User: The target is a bacterial DUF1330 domain-containing protein.

Target sequence: MEIAQTPKPEQIKELMSGPEDTPVVMVNLLSFKQEADGGNEGMTGLESYSLYAGHMKKFVESKGGRFIWSGRVDSMVIGESDADFQIVALVEYPSRKAFLEIASSPHVAEIGQDRAKGLSGQWLIATTESSIQTLATK

Starting nanobody, numbered sequentially along the chain: EVQLVESGGGLVQPGGSLTLSCAASGSISSITIMAWYRQAPGKKRELVAGILKEYLFFYMDSVKGRFTISRDNAKNSVYLQMNSLRAEDTAVYYCAAMNVKDSDLDYWGQGTLVTVSS

This is the structural model for those sequences.
Amino acid sequence: MEIAQTPKPEQIKELMSGPEDTPVVMVNLLSFKQEADGGNEGMTGLESYSLYAGHMKKFVESKGGRFIWSGRVDSMVIGESDADFQIVALVEYPSRKAFLEIASSPHVAEIGQDRAKGLSGQWLIATTESSIQTLATK
Amino acid sequence: EVQLVESGGGLVQPGGSLTLSCAASGSISSITIMAWYRQAPGKKRELVAGILKEYLFFYMDSVKGRFTISRDNAKNSVYLQMNSLRAEDTAVYYCAAMNVKDSDLDYWGQGTLVTVSS
């Protein structure tokens, strides 16, 4: 499976076909460039990304979002991947519509330059809170 | 109903430039992605670039830095500036309008041919 910096249109359409009036938890699996580019040379990719992440956290929270959990990836315990994920972050948005409004906002376009300069790519996975028992019985 | 009409295709040498234009007739919602796709002979149609509103951009990796998508809402038009063209960019280029909530409101143009050849 491949990492990317931006979604494809088909992925946005599939996201928006999901539940409309429930929170969505976005699972971020992040891989960073060794050195940032696009004018941020001298920074590591993570350092460049962190400029964006600081502003993004405040903005997401101002729109009703919540940073649930994040962690440094220490090792792959089961499975193999060519992608070198370094951070996992769980971010809740009030709705899929709220996520898209944030992602397509002029503010995120402005701060997102530092993201693009530092991020090698990611997986971004939309989830709804549930349990295996609930999913198996319904 | 929306109709999309592409123009600007043609024959160009490697390293050259072209600007593709897509004029839309009819009303395009703010939740519609305007995009360029391409299809080379014997290959599947693939995304080249897209834009949602004025701020969310989509690019395939092989065209980043060479191609720029833009839109002019007053003219109801979308453009693809293609620079540093290569032989592998040879394809029919299609304009698409893809509603993020309702695929019944998706529209495609007829395509414009771009040939990159010495």

Model: All structures here are computed rather than measured, as is every verdict on whether a substitution strengthens binding, weakens it or leaves it alone.

User: With the starting nanobody as the reference, what do Y55F and D106Y do together?

Model: Computed binding goes down. In the binder's CDR2, Phe55 lies against target Ser105, Pro106 and Ala109, just as tyrosine does. In CDR3, replacing Asp106 removes a salt bridge to target Lys13, and Tyr106 only grazes that lysine and Glu10. Binder Ser103 also loses its hydrogen bond to Lys13, though the backbone of Asp102 gains one. The missing charge pair is the likelier cause.

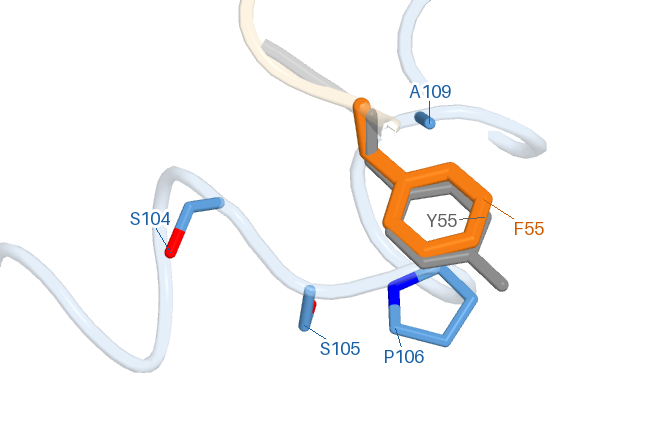
Y55F beside target Ser104, Ser105, Pro106 and Ala109, with the old side chain gray, the new one orange and target residues blue. Only one of the repeated predictions is pictured each time, with dashes for its possible hydrogen bonds; the text counts only contacts that most of the models share.

User: What about D106N alone?

Model: This design is predicted to bind more weakly. Asparagine is about the size of aspartate but neutral, so the salt bridge to target Lys13 disappears, along with the hydrogen bond from binder Ser103. Shape alone seems insufficient here, which points to a need for the negative charge.

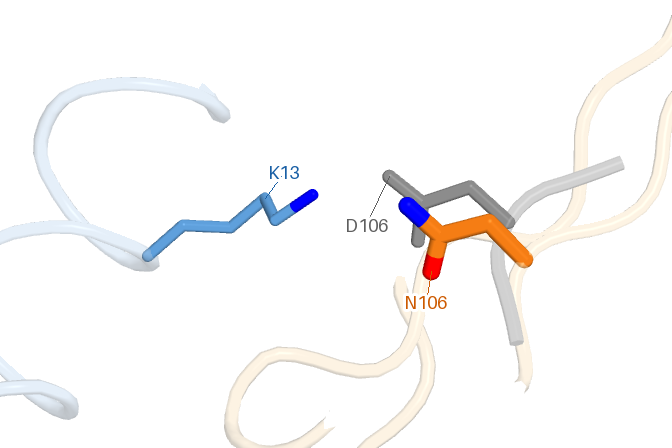
D106N next to target Lys13.

User: And Y55W with D106Q?

Model: The pair is predicted to bind far worse. Trp55 covers the same target residues as tyrosine, while Gln106 hardly reaches target Lys13, which loses its bonds to binder positions 106 and 103. The contacts do not explain why this drop is so much larger than with asparagine.

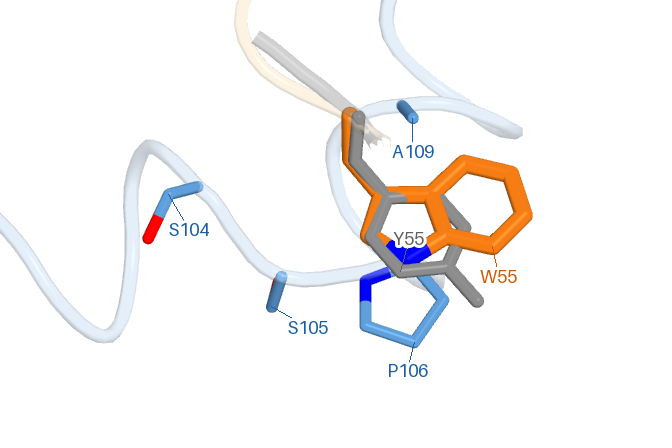
Y55W with target Ser104, Ser105, Pro106 and Ala109.

User: How does F58M fare?

Model: Computed binding goes up, and this design becomes the reference. In CDR2, Phe58 rests against target Pro7, Lys8, Pro9 and Ile12, where a loop runs into a helix. Met58 keeps both prolines and Ile12, and touches Thr6 in place of Lys8. A flexible nonpolar chain may follow this uneven surface better than a rigid ring.

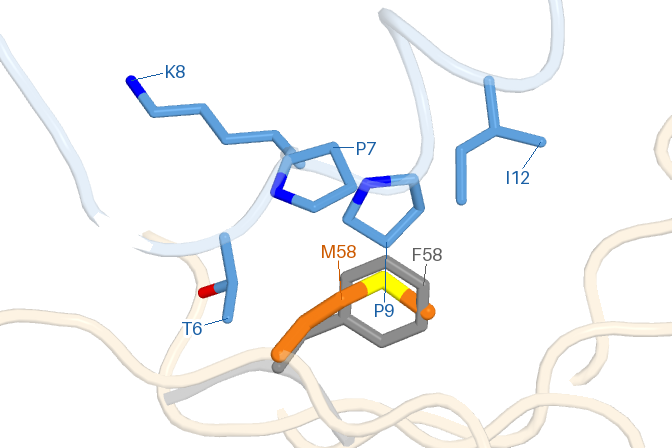
F58M among target Thr6, Pro7, Lys8, Pro9 and Ile12.

User: What happens with Y55N?

Model: Predicted binding is about level, so the reference keeps Tyr55. Asn55 still meets target Ser105, Pro106 and Ala109, and it adds contact with Ser104, including a hydrogen bond to that residue's backbone. The aromatic ring appears dispensable, perhaps because the new bond makes up for it.

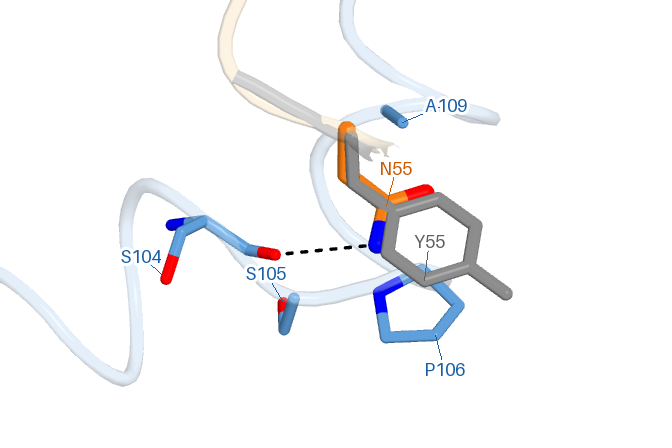
Y55N alongside target Ser104, Ser105, Pro106 and Ala109.

User: And K101R?

Model: Computed binding hardly moves, and the substitution is not kept. Lys101 in CDR3 leans on target Met16 and forms a salt bridge with Glu20. Arginine, also positive, preserves the salt bridge and gives up the methionine contact at no evident cost.

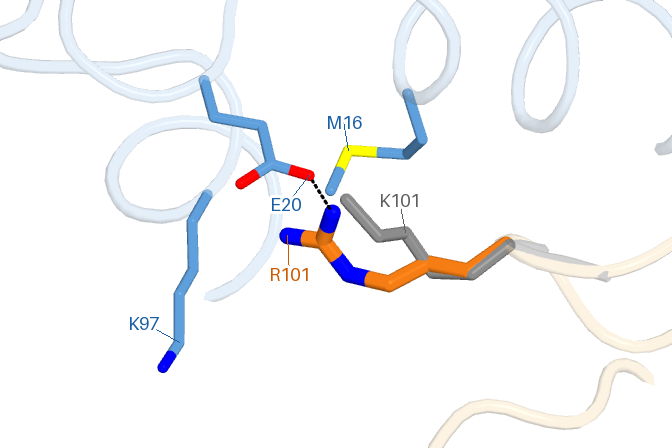
K101R with target Met16, Glu20 and Lys97.

User: What comes of combining K53G and V100I?

Model: The design is predicted to bind more tightly, and both substitutions join Met58 in the reference. Lys53 in CDR2 only brushes target Glu101 and Ser104, and glycine makes no lasting contact. In CDR3, Ile100 touches target Ile12 and Met16, as valine does. Its extra carbon may fill that hydrophobic patch better, or glycine may let CDR2 relax, but the two effects cannot be separated.

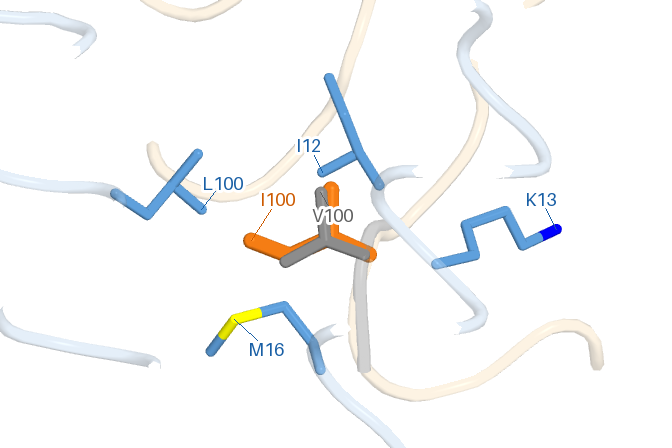
V100I near target Ile12, Lys13, Met16 and Leu100.

User: How about M98W with N99E?

Model: Computed binding falls steeply. In CDR3, Met98 sits on target Pro9, whereas Trp98 lies against Lys13. Asn99 has only a faint contact with that lysine, and Glu99 has no stable partner. Binder Ile100 loses target Ile12, binder Tyr59 loses its backbone hydrogen bond to target Thr6, and other CDR2 contacts shift. Such scattered changes suggest a displaced binder, possibly from tryptophan's bulk, though either substitution could contribute.

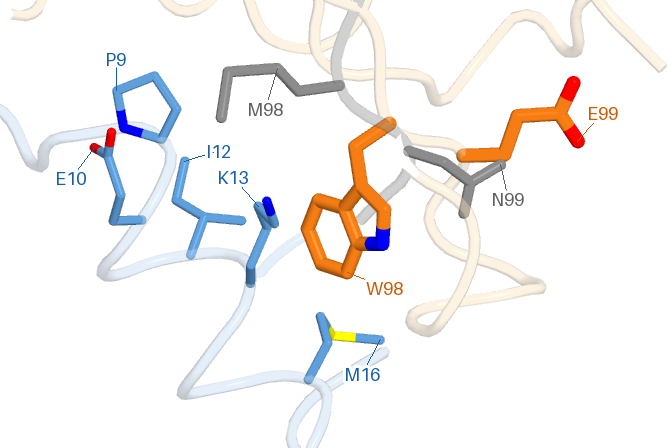
M98W and N99E facing target Pro9, Glu10, Ile12, Lys13 and Met16.

User: What do Y55S and D106Q give?

Model: They give a design predicted to bind much more weakly. Ser55 trades tyrosine's broad contact for hydrogen bonds to the backbone of target Ala103 and Ser105, and touches Val108 and Ala109. Binder Glu54 and Leu56 gain contacts too. However, Gln106 again lacks the salt bridge to target Lys13, and the hydrogen bonds from binder Ser103 to Lys13 and from binder Tyr37 to target Glu10 are gone. The CDR2 gains apparently cannot cover those losses.

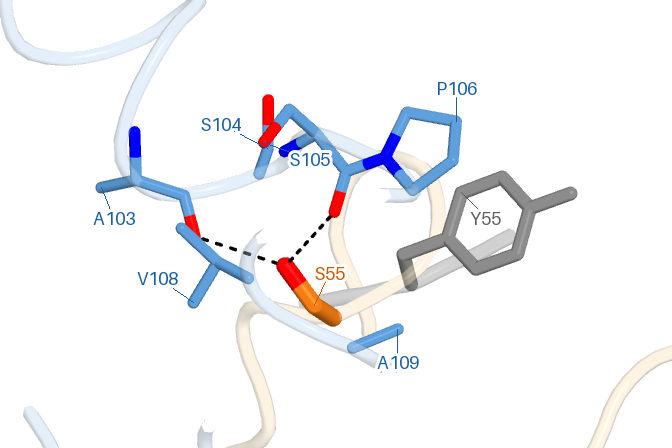
Y55S with target Ala103 through Pro106, Val108 and Ala109.

User: And M58F together with M98E?

Model: Computed binding goes down a long way. Phe58 touches the same target residues as Met58, although it undoes a favorable substitution. Glu98 leaves target Pro9 to form a salt bridge with Lys13, while binder Tyr37, Leu47 and Tyr59 lose their respective contacts with target Glu10, Lys8 and Thr6. A new charge pair may be a poor trade for nonpolar cover on Pro9, but the result belongs to both substitutions.

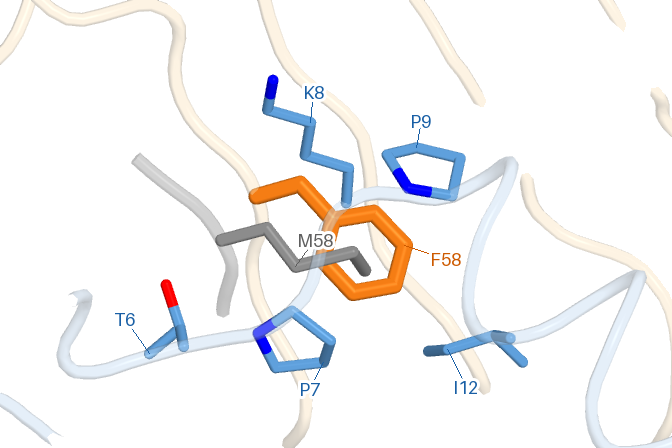
M58F beside target Thr6, Pro7, Lys8, Pro9 and Ile12.

User: What is the result of I100L plus D106Y?

Model: It is predicted to bind worse than the reference. The binder's new Leu100 keeps target Ile12 but exchanges Met16 for Lys13. Tyr106 settles against target Glu10, with no salt bridge to Lys13. Binder Ser103 loses its hydrogen bond and Lys101 its salt bridge, although the Asn99 backbone now bonds to target Lys13. The decline matches the other designs lacking Asp106, so leucine's own effect is unclear.

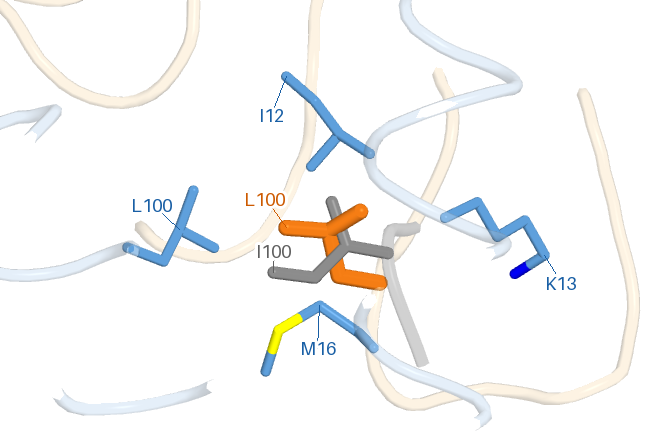
I100L near target Ile12, Lys13, Met16 and Leu100.

User: How do T32D and L52Y fare?

Model: This design is predicted to bind better and takes over as the reference. In CDR2, Leu52 touches target Leu100, and the larger Tyr52 spans both Leu100 and Ser104 along a helix. Position 32 in CDR1 has no persistent target contact with either side chain. Elsewhere, binder Met58 gains target Lys8, while binder Ile33 and Ile100 lose target Ile12 and Met16, respectively. Tyrosine's reach is one plausible explanation, but Asp32 could act indirectly.

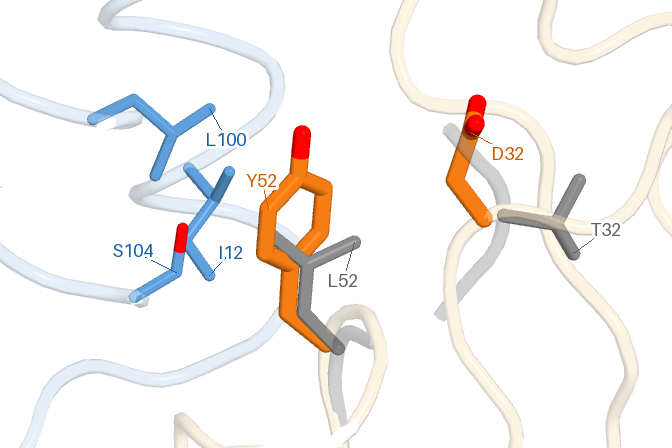
L52Y and T32D with target Ile12, Leu100 and Ser104.

User: What does K101R do in this reference?

Model: Predicted binding is again essentially unchanged, and lysine stays. Both side chains form a salt bridge with target Glu20, so the two positive groups look interchangeable here.

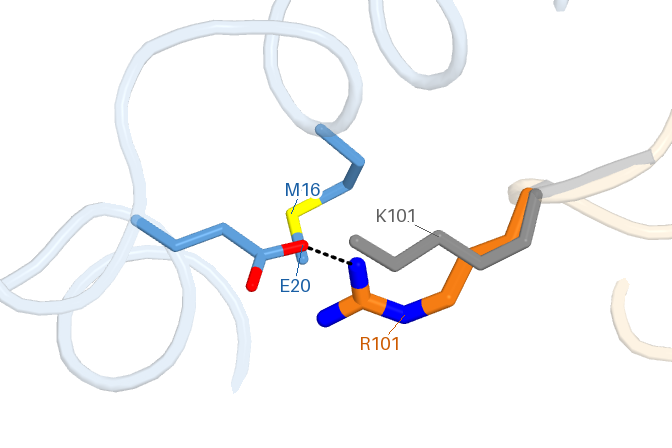
K101R beside target Met16 and Glu20.

User: And Y55P?

Model: Computed binding drops sharply. Tyrosine's contacts with target Ser105, Pro106 and Ala109 give way to glancing ones with Ser104 and Ala109. Since asparagine is tolerated, losing the aromatic ring is unlikely to be the whole reason. Proline restricts the backbone and cannot donate a hydrogen bond, so it may distort CDR2 while offering nothing in return.

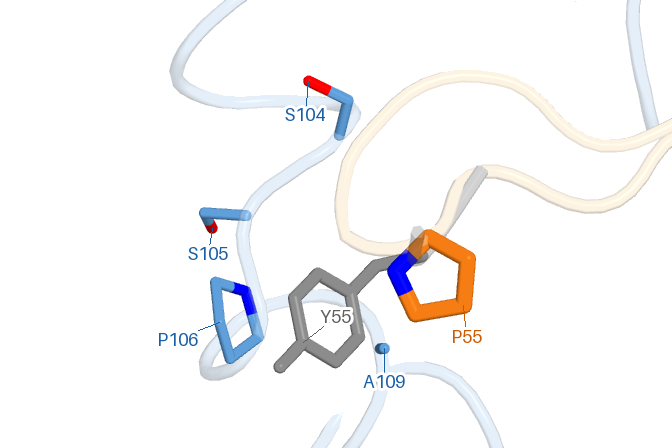
Y55P with target Ser104, Ser105, Pro106 and Ala109.

User: What about K101W?

Model: It is predicted to bind about as well as the reference, which stands. Trp101 gives up the salt bridge to target Glu20 and rests on Met16, and framework Lys64 loses a hydrogen bond to target Gln5. Nonpolar contact seems able to stand in for the charge pair at this position.

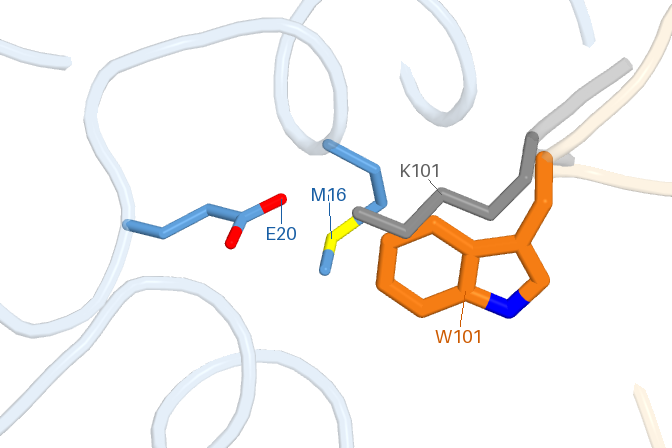
K101W next to target Met16 and Glu20.

User: How does Y55T with N99D compare?

Model: The combination is predicted to bind more weakly. Thr55 hydrogen-bonds to the backbone of target Ser104 and keeps Ala109, but loses Ser105 and Pro106, both of which Asn55 retains. Asp99, like asparagine, only skims target Lys13. Reduced coverage at position 55 could explain the decline, though a cost from the new charge cannot be excluded.

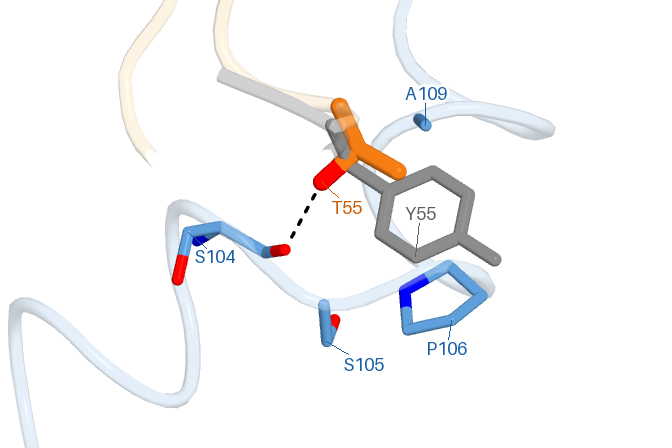
Y55T alongside target Ser104, Ser105, Pro106 and Ala109.

User: And F57I with Y59H?

Model: Computed binding holds steady, and neither substitution is carried forward. CDR2 position 57 makes only marginal contact with target Thr6 either way. His59 keeps the hydrogen bond that Tyr59 makes to Thr6, presumably because a bond made through the backbone depends little on the side chain.

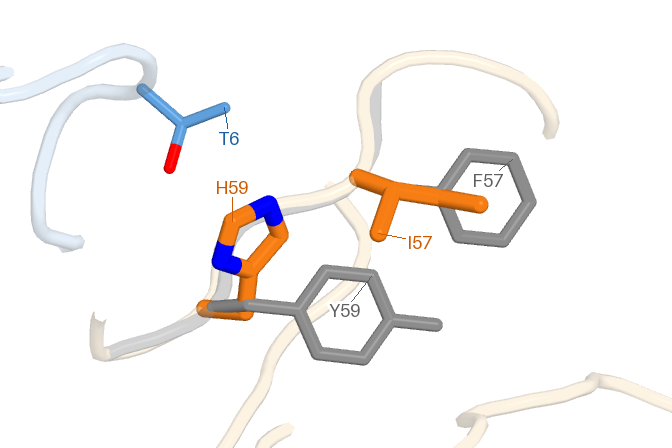
Y59H and F57I near target Thr6.

User: What happens with Y52L and K101L?

Model: There is no appreciable change in predicted binding, so the reference remains. Leu52 keeps target Leu100 and loses Ser104, while Leu101 swaps the salt bridge with target Glu20 for contact with Met16. The substitutions may offset each other, or both may be nearly neutral, which is a reason not to credit Tyr52 alone for the earlier gain.

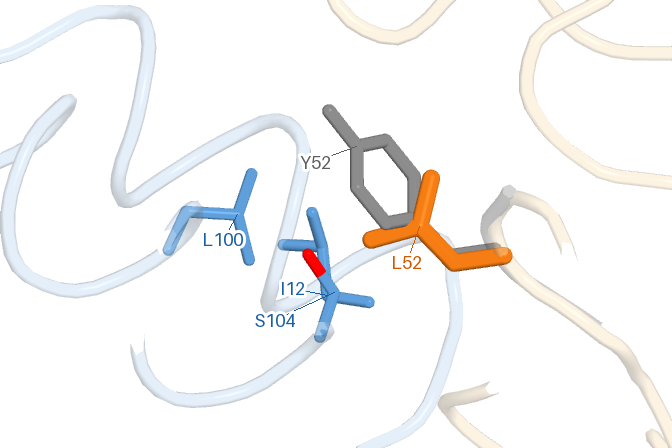
Y52L with target Ile12, Leu100 and Ser104.

User: Which design ranks highest overall?

Model: The reference carrying T32D, L52Y, K53G, F58M and V100I does. It is predicted to bind far better than the starting nanobody, and its interface is modelled with confidence.

Its sequence: EVQLVESGGGLVQPGGSLTLSCAASGSISSIDIMAWYRQAPGKKRELVAGIYGEYLFMYMDSVKGRFTISRDNAKNSVYLQMNSLRAEDTAVYYCAAMNIKDSDLDYWGQGTLVTVSS

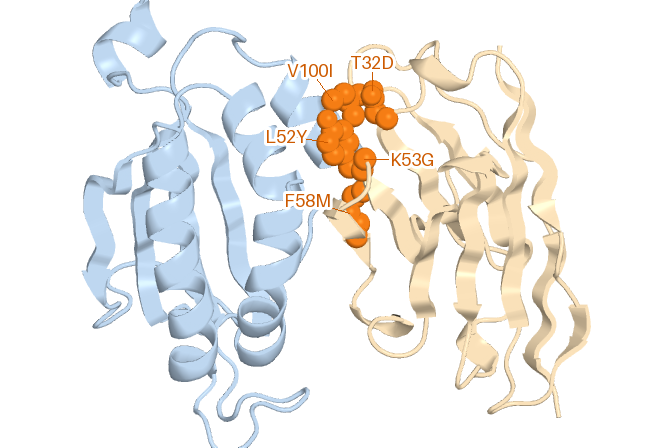
The whole final complex, with the target pale blue, the binder pale orange and side chains that differ from the start as orange spheres.

User: What does this target want from a binder?

Model: The predictions favor a negative charge at binder position 106, facing target Lys13 and supported by a hydrogen bond from Ser103. Every design that replaces Asp106 has weaker computed binding. They also favor nonpolar cover around target Pro9 and Ile12, with methionine preferred over phenylalanine at position 58, and binder Ile33, Leu47 and Met98 gathered on the proline. Hydrogen bonds from binder Tyr37 to target Glu10 and from the backbone at position 59 to target Thr6 look worth preserving, since several of the poorest designs lose one or both.

At binder position 55, tyrosine or asparagine suits the patch of target Ser105, Pro106 and Ala109. Binder Gly53 with Ile100, and Asp32 with Tyr52, are supported only as pairs. Position 101 accepts a positive side chain for target Glu20 or a hydrophobic one for Met16, and positions 57 and 59 show some latitude.

The predictions argue against a neutral residue at 106 and proline at 55. Tryptophan or glutamate at 98 also looks risky, although that evidence comes from paired substitutions.